# Designing a minibinder against Galdieria sirohydrochlorin cobaltochelatase

How does a small protein grip an exposed helix whose nonpolar face is bordered by polar and positively charged groups? It must bury the greasy side chains without depriving their polar neighbours of hydrogen bonds. This is the problem posed by our site on sirohydrochlorin cobaltochelatase from Galdieria.

Target sequence: MLNFQLGGELARTCHHGSYSNHRGICKFGYGWKRFRQKSQTFSFIQNVTEVVCQRAIILIDHGSTLPEANDQIAKVASLVAKRCPNIFVTFAHMELAKPDLKEAFTCCVENNARSIVICPFFLFPGRHSTVDIPRMAKDCSSQFNDVTCRVVEPLGVHEKLVDIVLERAGFVEEEKDE

Starting binder, 71 residues in three helices: QGPSEEEKQEMIDEMLELVEDQMEESRGDAQMQRKLRAVQQELQAMKKGEAEDKEQADRVFRLYRPYAASQ

Folding the sequences together gives this model.
Amino acid sequence: MLNFQLGGELARTCHHGSYSNHRGICKFGYGWKRFRQKSQTFSFIQNVTEVVCQRAIILIDHGSTLPEANDQIAKVASLVAKRCPNIFVTFAHMELAKPDLKEAFTCCVENNARSIVICPFFLFPGRHSTVDIPRMAKDCSSQFNDVTCRVVEPLGVHEKLVDIVLERAGFVEEEKDE
Amino acid sequence: QGPSEEEKQEMIDEMLELVEDQMEESRGDAQMQRKLRAVQQELQAMKKGEAEDKEQADRVFRLYRPYAASQ
């Protein structure tokens, strides 16, 4: 009869706030149904947010023999991480420098990521972003049973890149404040 | 053995209602709001057949089955 009547204890141990812990008899009165549904909602919400929000981003470029060039994607990854404190953010190089994609992917899994998004850090699609990186990503993800990954589009044609170009060129207009 | 496509759609609608209820109750918690919006977006993609991560979608359905089975 009683299904999940530990509301008081759940309220005391939850870090993300708590539902009402007043678990009564499991009956479908209007108040009892709502109370039972909130208890089950809390458990579902905690678990689903862990599944969906255990994410990582790997920024990947080609790699370079120049250490200074390789440092740039690391700086971008750091900026992304500052905006996404609940997402593990790292970077990789396809070749010529460490970490490679396998090392970065393994690092994500070791940091408890289960949904990994690989972002090709290229301006436009090409063989690397459409063939090579997807193949490398599939090879990496096949090593883990409970980990998913996807390769997203490169930066591409985007209004934010236009903004960067105009700013760098010194042709920035005064924008309306809205 | 698994739920039909129609049952999956109903489950997604029920999950969205639960998420939206929690979003209302957690308005003062900005971090929880971000997490719930991420879940909401994922559920909406699943409803449209546009979920890119099929394994994650299956895990989400498995999480809900014990909740639904307890009815």
């Amino acid at each position: 009869m009683l299904n999940f009547q530990l509301g008081g204890e759940l309220a005391r141990t939850c870090h993300h706030g708590s539902y009402s812990n007043h678990r009564g008899i499991c009956k479908f009165g209007y108040g009892w149904k709502r109370f039972r549904q909130k208890s089950q909602t809390f458990s579902f919400i905690q678990n689903v947010t862990e599944v969906v929000c255990q994410r990582a981003i790997i920024l990947i470029d080609h790699g370079s023999t120049l250490p200074e060039a390789n440092d740039q994607i690391a700086k971008v990854a750091s900026l992304v991480a500052k905006r996404c404190p609940n997402i593990f953010v790292t970077f990789a190089h396809m070749e010529l420098a460490k970490p490679d994609l396998k090392e970065a992917f393994t690092c994500c899994v070791e940091n408890n990521a289960r949904s990994i998004v690989i972002c090709p850090f290229f301006l436009f699609p090409g063989r690397h972003s459409t063939v090579d990186i997807p193949r490398m990503a599939k090879d990496c993800s096949s090593q883990f049973n409970d980990v998913t990954c996807r390769v997203v589009e490169p930066l591409g044609v985007h209004e934010k890149l236009v903004d960067i170009v105009l700013e760098r060129a010194g042709f920035v207009e005064e924008e309306k404040d809205e | 053995q698994g739920p039909s496509e129609e049952e999956k759609q109903e489950m997604i609608d029920e999950m969205l209602e639960l998420v939206e209820d929690q979003m209302e109750e957690s308005r003062g918690d900005a971090q929880m709001q971000r997490k719930l919006r991420a879940v909401q977006q994922e559920l909406q993609a699943m409803k449209k057949g546009e979920a890119e991560d099929k394994e994650q979608a299956d895990r989400v359905f498995r999480l809900y089955r014990p909740y639904a089975a307890s009815q």

Structures and outcomes are computed rather than measured, with each effect judged by how a structure prediction model rates the interface. The starting binder covers the target helix bearing Phe44, Ile45, Val48, Val51 and Val52. Each trial mutates the parent, the best binder so far.

## Trial 1: Q41Y/E42I

On binder helix 2, Gln41 has no steady contact and Glu42 lies against target Val52. Predicted affinity increases greatly, and this variant becomes the parent. The binder shifts: Tyr41 meets target Pro85 and Asn86, Ile42 meets Val52 and Asn86, and binder Arg34 gains a hydrogen bond to target Asn111. Aromatic rings pack well against proline, and isoleucine suits valine better than a carboxylate does, so both mutations may contribute.

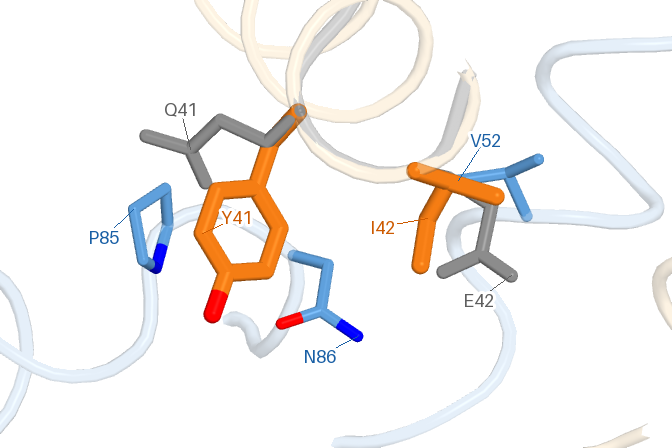
Q41Y/E42I near target Val52, Pro85 and Asn86, with old side chains gray (overlaid on the new pose), new ones orange and target residues blue. Dashes in these pictures mark polar contacts in a single prediction; only those that persist from model to model count as bonds in the text.

## Trial 2: L18G/D21R/Q71H

Binder Leu18 contacts target Arg36, Phe44 and Ile45, Asp21 forms a salt bridge with Arg36, and terminal Gln71 hydrogen-bonds to target Gln40 and the Gln37 backbone. The variant ranks far worse. In a shifted pose, Gly18 only grazes target Thr41, Arg21 has no partner and His71 moves to target Tyr30. Lost packing, a reversed charge and broken hydrogen bonds could each be responsible.

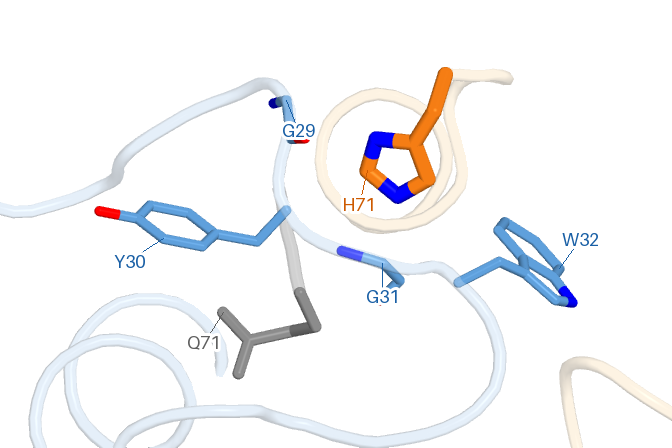
Q71H near target Tyr30 and Trp32, with the old binder overlaid on the new pose.

## Trial 3: M15I/R34E

Met15 of the binder touches target Phe44, while Arg34 lies against target Phe88 and hydrogen-bonds to Asn111. The pair is predicted to weaken binding sharply. Ile15 still reaches Phe44, but Glu34 loses both partners and the binder moves. R34E is the likelier cause, since glutamate is shorter and cannot donate arginine's hydrogen bond.

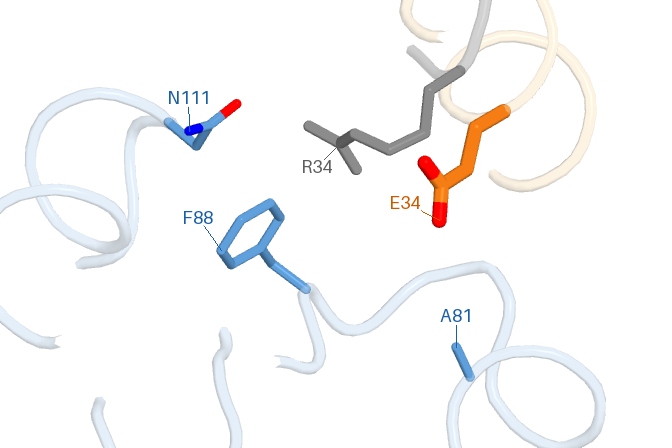
R34E with target Ala81, Phe88 and Asn111.

## Trial 4: D21Y/Y67T

Binder Asp21 pairs with target Arg36; Tyr67, on helix 3, covers target Gln40, Thr41 and Phe44 and hydrogen-bonds to Thr41. Predicted affinity decreases steeply. The pose changes, Tyr21 finds target Trp32, and Thr67 makes no steady contact. The new aromatic contact apparently cannot repay the loss of a salt bridge and a broad ring.

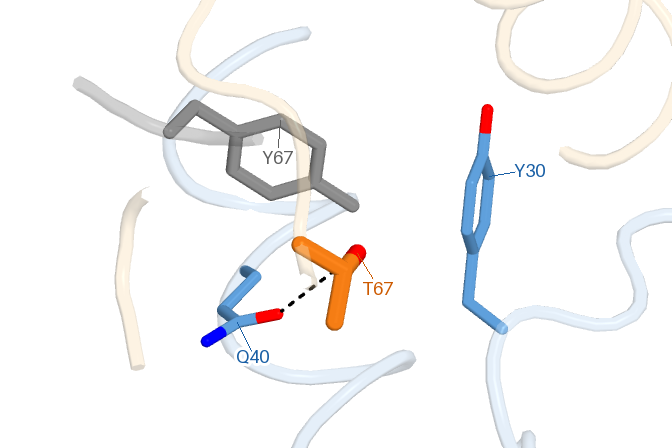
Y67T with target Tyr30 and Gln40, the old binder superimposed on the new pose.

## Trial 5: E14D/E20R/Q22A

On binder helix 1, Glu14 and Glu20 have no steady partners, and Gln22 touches target Thr41 and Ile45. The ranking is essentially unchanged, so the parent stays. Asp14 and Arg20 remain unengaged, and Ala22 still reaches Ile45, suggesting that the glutamine amide adds little.

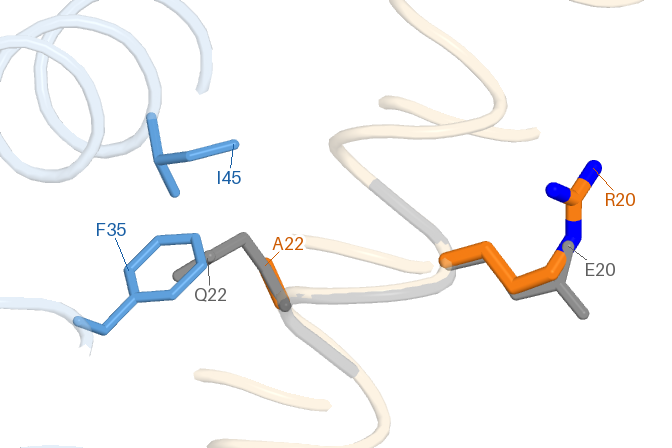
Q22A and E20R with target Phe35 and Ile45, the old binder overlaid on the new pose.

## Trial 6: E24D/R34M/A38I

Binder Glu24 is free of steady contacts, Arg34 holds target Phe88 and Asn111, and Ala38 sits against target Asn86. This combination ranks much worse. Asp24 stays free, Met34 merely brushes target Thr148, and Ile38 meets target Cys53 and Arg114 in a shifted pose. Methionine lacks arginine's hydrogen-bond donors, and isoleucine may be too bulky for alanine's place.

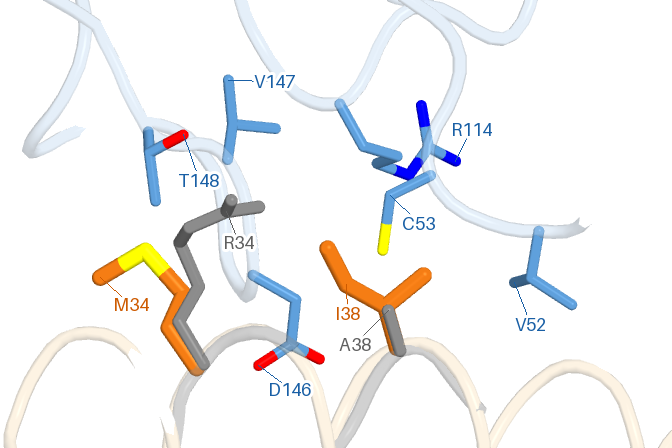
A38I and R34M with target Cys53, Arg114 and Thr148, the old binder overlaid on the new pose.

## Trial 7: Y41E/Y67F

Binder Tyr41 rests on target Pro85 and Asn86, while Tyr67 both packs against the target helix and hydrogen-bonds to its Thr41. A large decrease in predicted affinity follows. Phe67 keeps the packing without the hydrogen bond, but Glu41 loses contact, the pose shifts and binder Arg34 no longer bonds to target Asn111. Removing the ring at 41 probably matters more than removing the hydroxyl at 67.

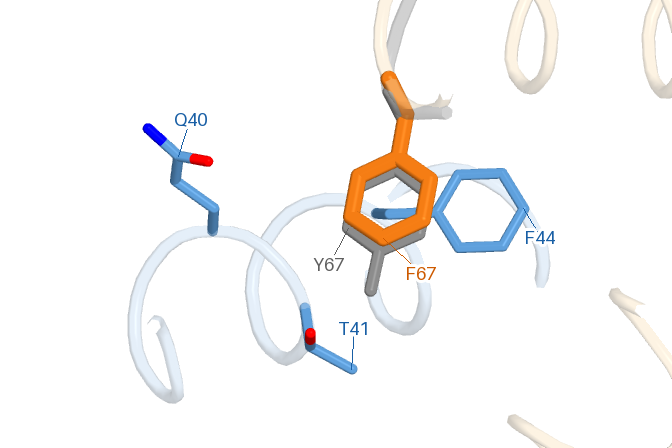
Y67F with target Gln40, Thr41 and Phe44, the old binder superimposed on the new pose.

## Trial 8: Y41V/S70H

Binder Tyr41 covers the target's Pro85 loop, and Ser70 hydrogen-bonds to target Gln40. The mutations are predicted to weaken binding greatly. Neither new residue holds a contact, and the shifted binder again loses its bond from Arg34 to target Asn111. Valine is nonpolar but short, so position 41 may need reach, although S70H could share the blame.

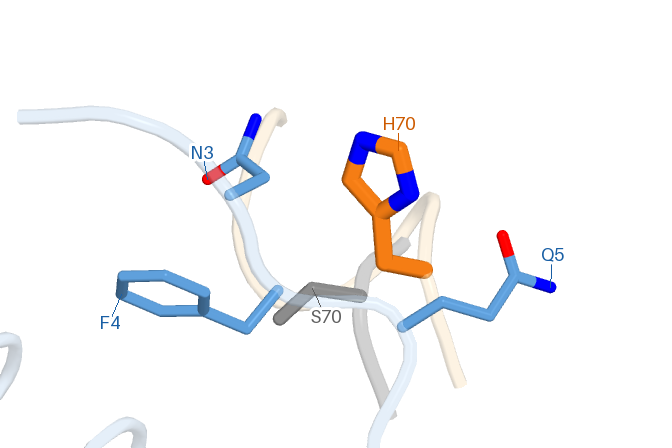
S70H near target Asn3, Phe4 and Gln5, with the old binder overlaid on the new pose.

## Trial 9: V39E/Q56F

Binder Val39 nestles among target Val48, Thr49 and Val52, and Gln56 hydrogen-bonds to the target's Val51 backbone. The design ranks far worse, and the model cannot place it reliably. Burying a carboxylate among valines would be costly, which makes V39E a plausible cause, but Q56F also removes a hydrogen-bonding group.

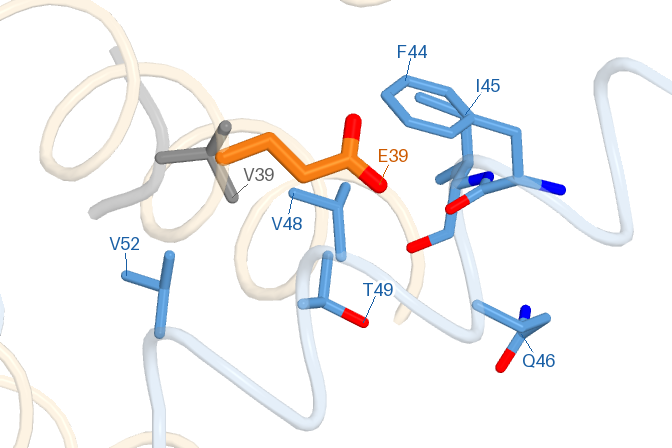
V39E placed in the parent's pose, with target Val48, Thr49 and Val52.

## Trial 10: Q22E/L63I

Gln22 of the binder touches target Thr41 and Ile45; Leu63 contacts target Phe44, Asn47, Val48 and Val51. Predicted affinity holds about level, and the parent is retained. Glu22 keeps Ile45, and Ile63 keeps all but Val48. A similarly sized aliphatic side chain seems sufficient at 63.

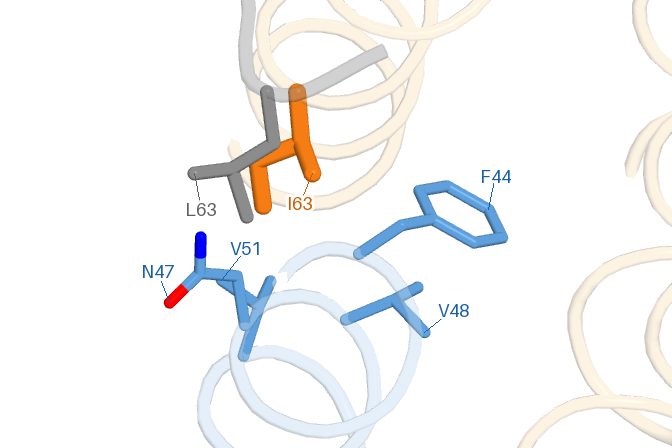
L63I with target Phe44, Asn47, Val48 and Val51.

## Trial 11: E17V/I42R/L63F

Binder Glu17 skims target Arg34 and Arg36, Ile42 lies on target Val52 and Asn86, and Leu63 sits on the middle of the target helix. Predicted affinity decreases drastically. No dependable pose emerges, so contacts cannot explain the result. A charge beside Val52 or an oversized ring at 63 could each disrupt packing.

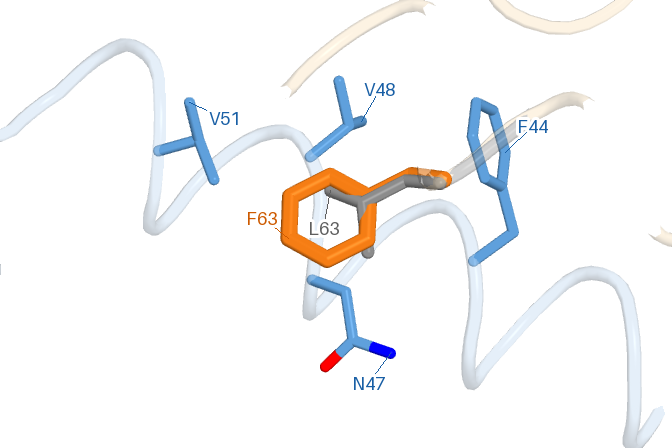
L63F placed in the parent's pose, with target Phe44, Asn47, Val48 and Val51.

## Trial 12: Q31R/Q40R/Q56E

Binder Gln31 lightly touches target Glu110 and Asn111, binder Gln40 has no steady partner, and Gln56 bonds to the target's Val51 backbone. The result ranks worse. Arg40 stays free, while Arg31 hydrogen-bonds to the target's Glu110 backbone and Glu56 to Asn86 and the Cys53 backbone. However, the shifted pose separates binder Leu18 from target Phe44 and binder Val39 from target Thr49. Lost packing may outweigh the new polar contacts.

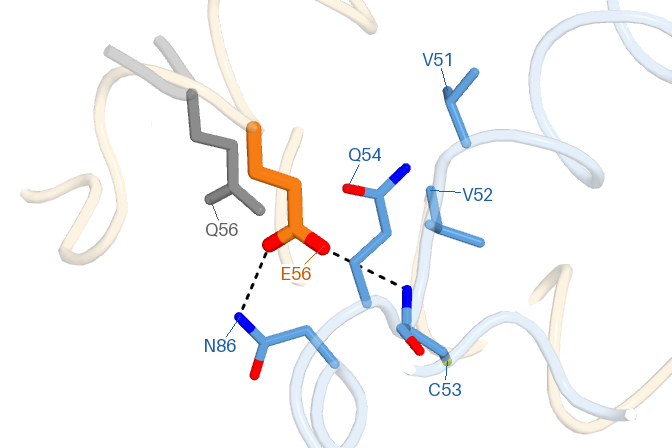
Q56E with target Val51, Cys53 and Asn86.

## Trial 13: A38I/Y64M

Binder Ala38 adjoins target Asn86, and Tyr64 contacts target Phe44. Binding is predicted to weaken substantially. Met64 keeps Phe44, but Ile38 now meets target Thr49, Val52 and Cys53, and binder Leu18 again leaves Phe44. Both variants carrying A38I change pose, suggesting that bulk here displaces the binder, though neither tests it alone.

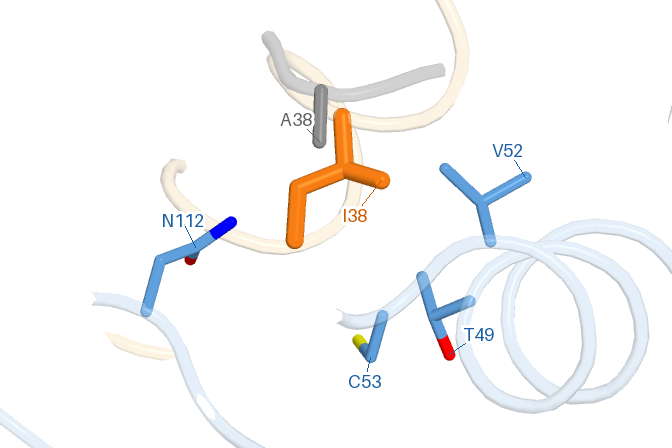
A38I with target Thr49, Val52 and Cys53, the old binder overlaid on the new pose.

## Trial 14: E14D/Q56I/Y67F

Binder Glu14 has no steady partner, while Gln56 and Tyr67 hydrogen-bond to the target's Val51 backbone and Thr41, respectively. The variant ranks about the same and is not carried forward. Asp14 stays free, Ile56 grazes target Val51 and Val52, and Phe67 preserves the ring's packing. Both hydrogen bonds appear dispensable, which strengthens the case against Y41E in trial 7 and V39E in trial 9.

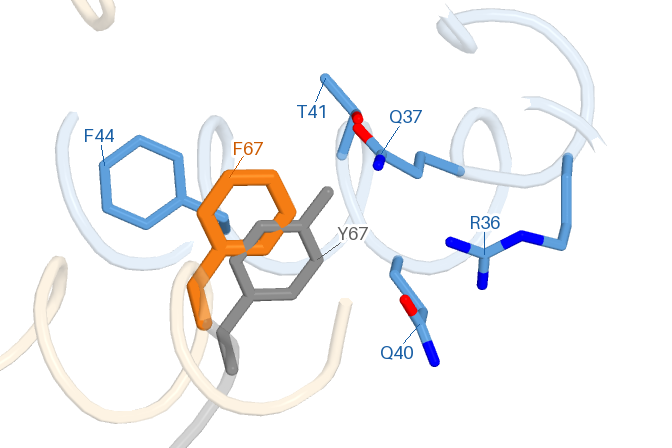
Y67F with target Gln40, Thr41 and Phe44.

## Trial 15: E14D/A45L/R62E

Binder Glu14, Ala45 and Arg62 all lack steady target contacts. Predicted affinity increases, making this the new parent. Asp14 and the binder's Glu17 now form salt bridges with target Arg36, and binder Leu18 gains target Thr41. Leu45 and Glu62 remain unengaged. E14D brought no salt bridge or gain in trials 5 and 14, so its companions may help indirectly, perhaps through helix packing or overall charge; the contacts do not show how.

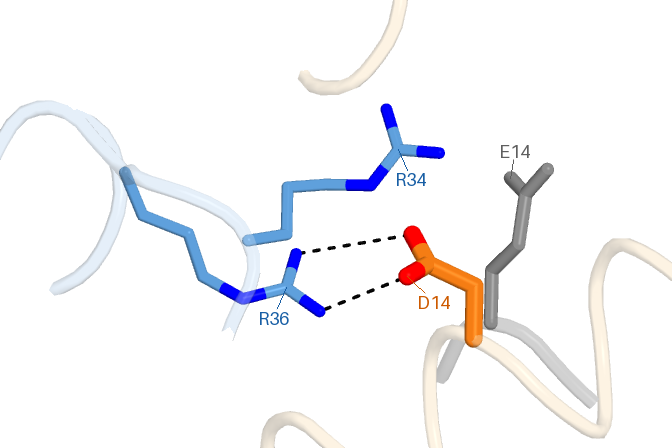
E14D with target Arg34 and Arg36.

## Trial 16: R34L/Q71H

In this parent, binder Arg34 lies on target Phe88 and bonds to the Asn111 backbone, while Gln71 bonds to target Gln40 and the Gln37 backbone. The pair ranks far worse, and its placement is uncertain. Leucine cannot donate a side-chain hydrogen bond, and histidine may not match glutamine's geometry. Every replacement of Arg34 has accompanied a large predicted loss, though always alongside other mutations.

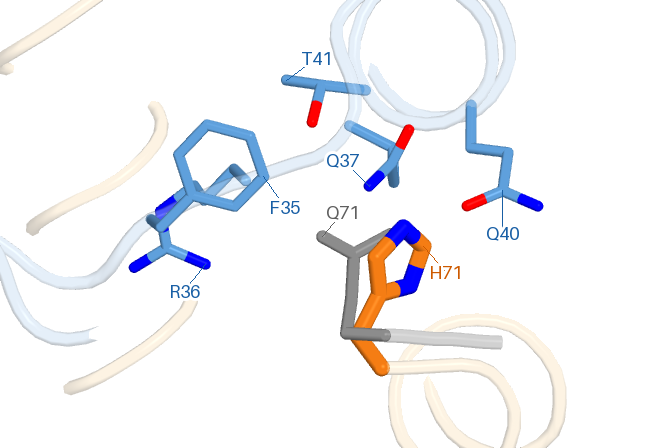
Q71H placed in the parent's pose, with target Gln37 and Gln40.

## Trial 17: E17Q/Q22T/Y67N

Binder Glu17 pairs with target Arg36, Gln22 touches target Ile45, and Tyr67 covers target Gln40, Thr41 and Phe44. Predicted affinity decreases. Thr22 keeps Ile45, but Gln17 and Asn67 lose contact, and the shift breaks a salt bridge between binder Asp21 and target Lys33. The missing charge and the missing ring may both contribute.

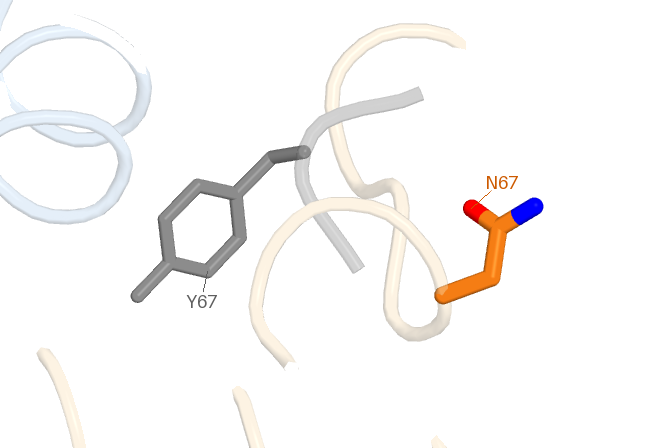
Y67N with the old binder overlaid on the new pose and no target residue near enough to draw.

## What the predictions favor

The best design comes from trial 15 and carries E14D/Q41Y/E42I/A45L/R62E. It ranks far better than the start, and its interface is predicted with confidence.

Final sequence: QGPSEEEKQEMIDDMLELVEDQMEESRGDAQMQRKLRAVQYILQLMKKGEAEDKEQADRVFELYRPYAASQ

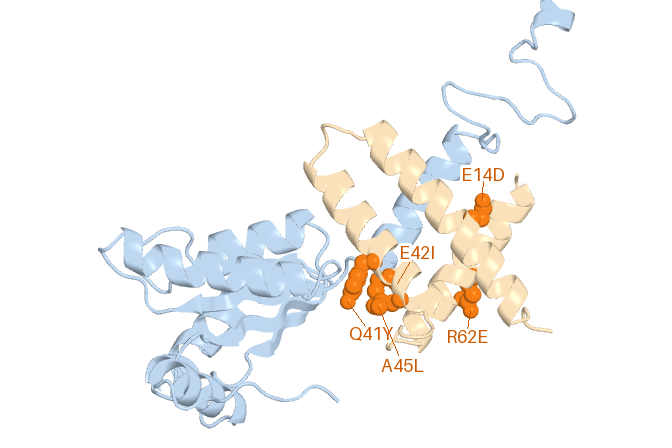
The final complex, with the target pale blue, the binder pale orange and side chains that differ from the start as orange spheres.

Since every trial combines mutations, preferences at single positions are inferences. The predictions favor a nonpolar centre, with binder Leu18, Val39, Ile42 and a leucine or isoleucine at 63 covering the target helix from Phe44 to Val52. Aromatic rings flank it: binder Tyr41 on target Pro85 and Asn86, and tyrosine or phenylalanine at 67 on target Gln40, Thr41 and Phe44.

At the edges, they favor binder Arg34 against target Phe88 and Asn111, acids at binder 14, 17 and 21 facing target Arg36 and Lys33, and binder Ser70 and Gln71 bonding to target Gln40. Binder position 22 is permissive, and 56 tolerates isoleucine. The mutations to avoid are charges at binder 39 or 42, extra bulk at 38 or 63, shorter side chains at 18, 34, 41 or 67, and any that buy new hydrogen bonds at the cost of central packing.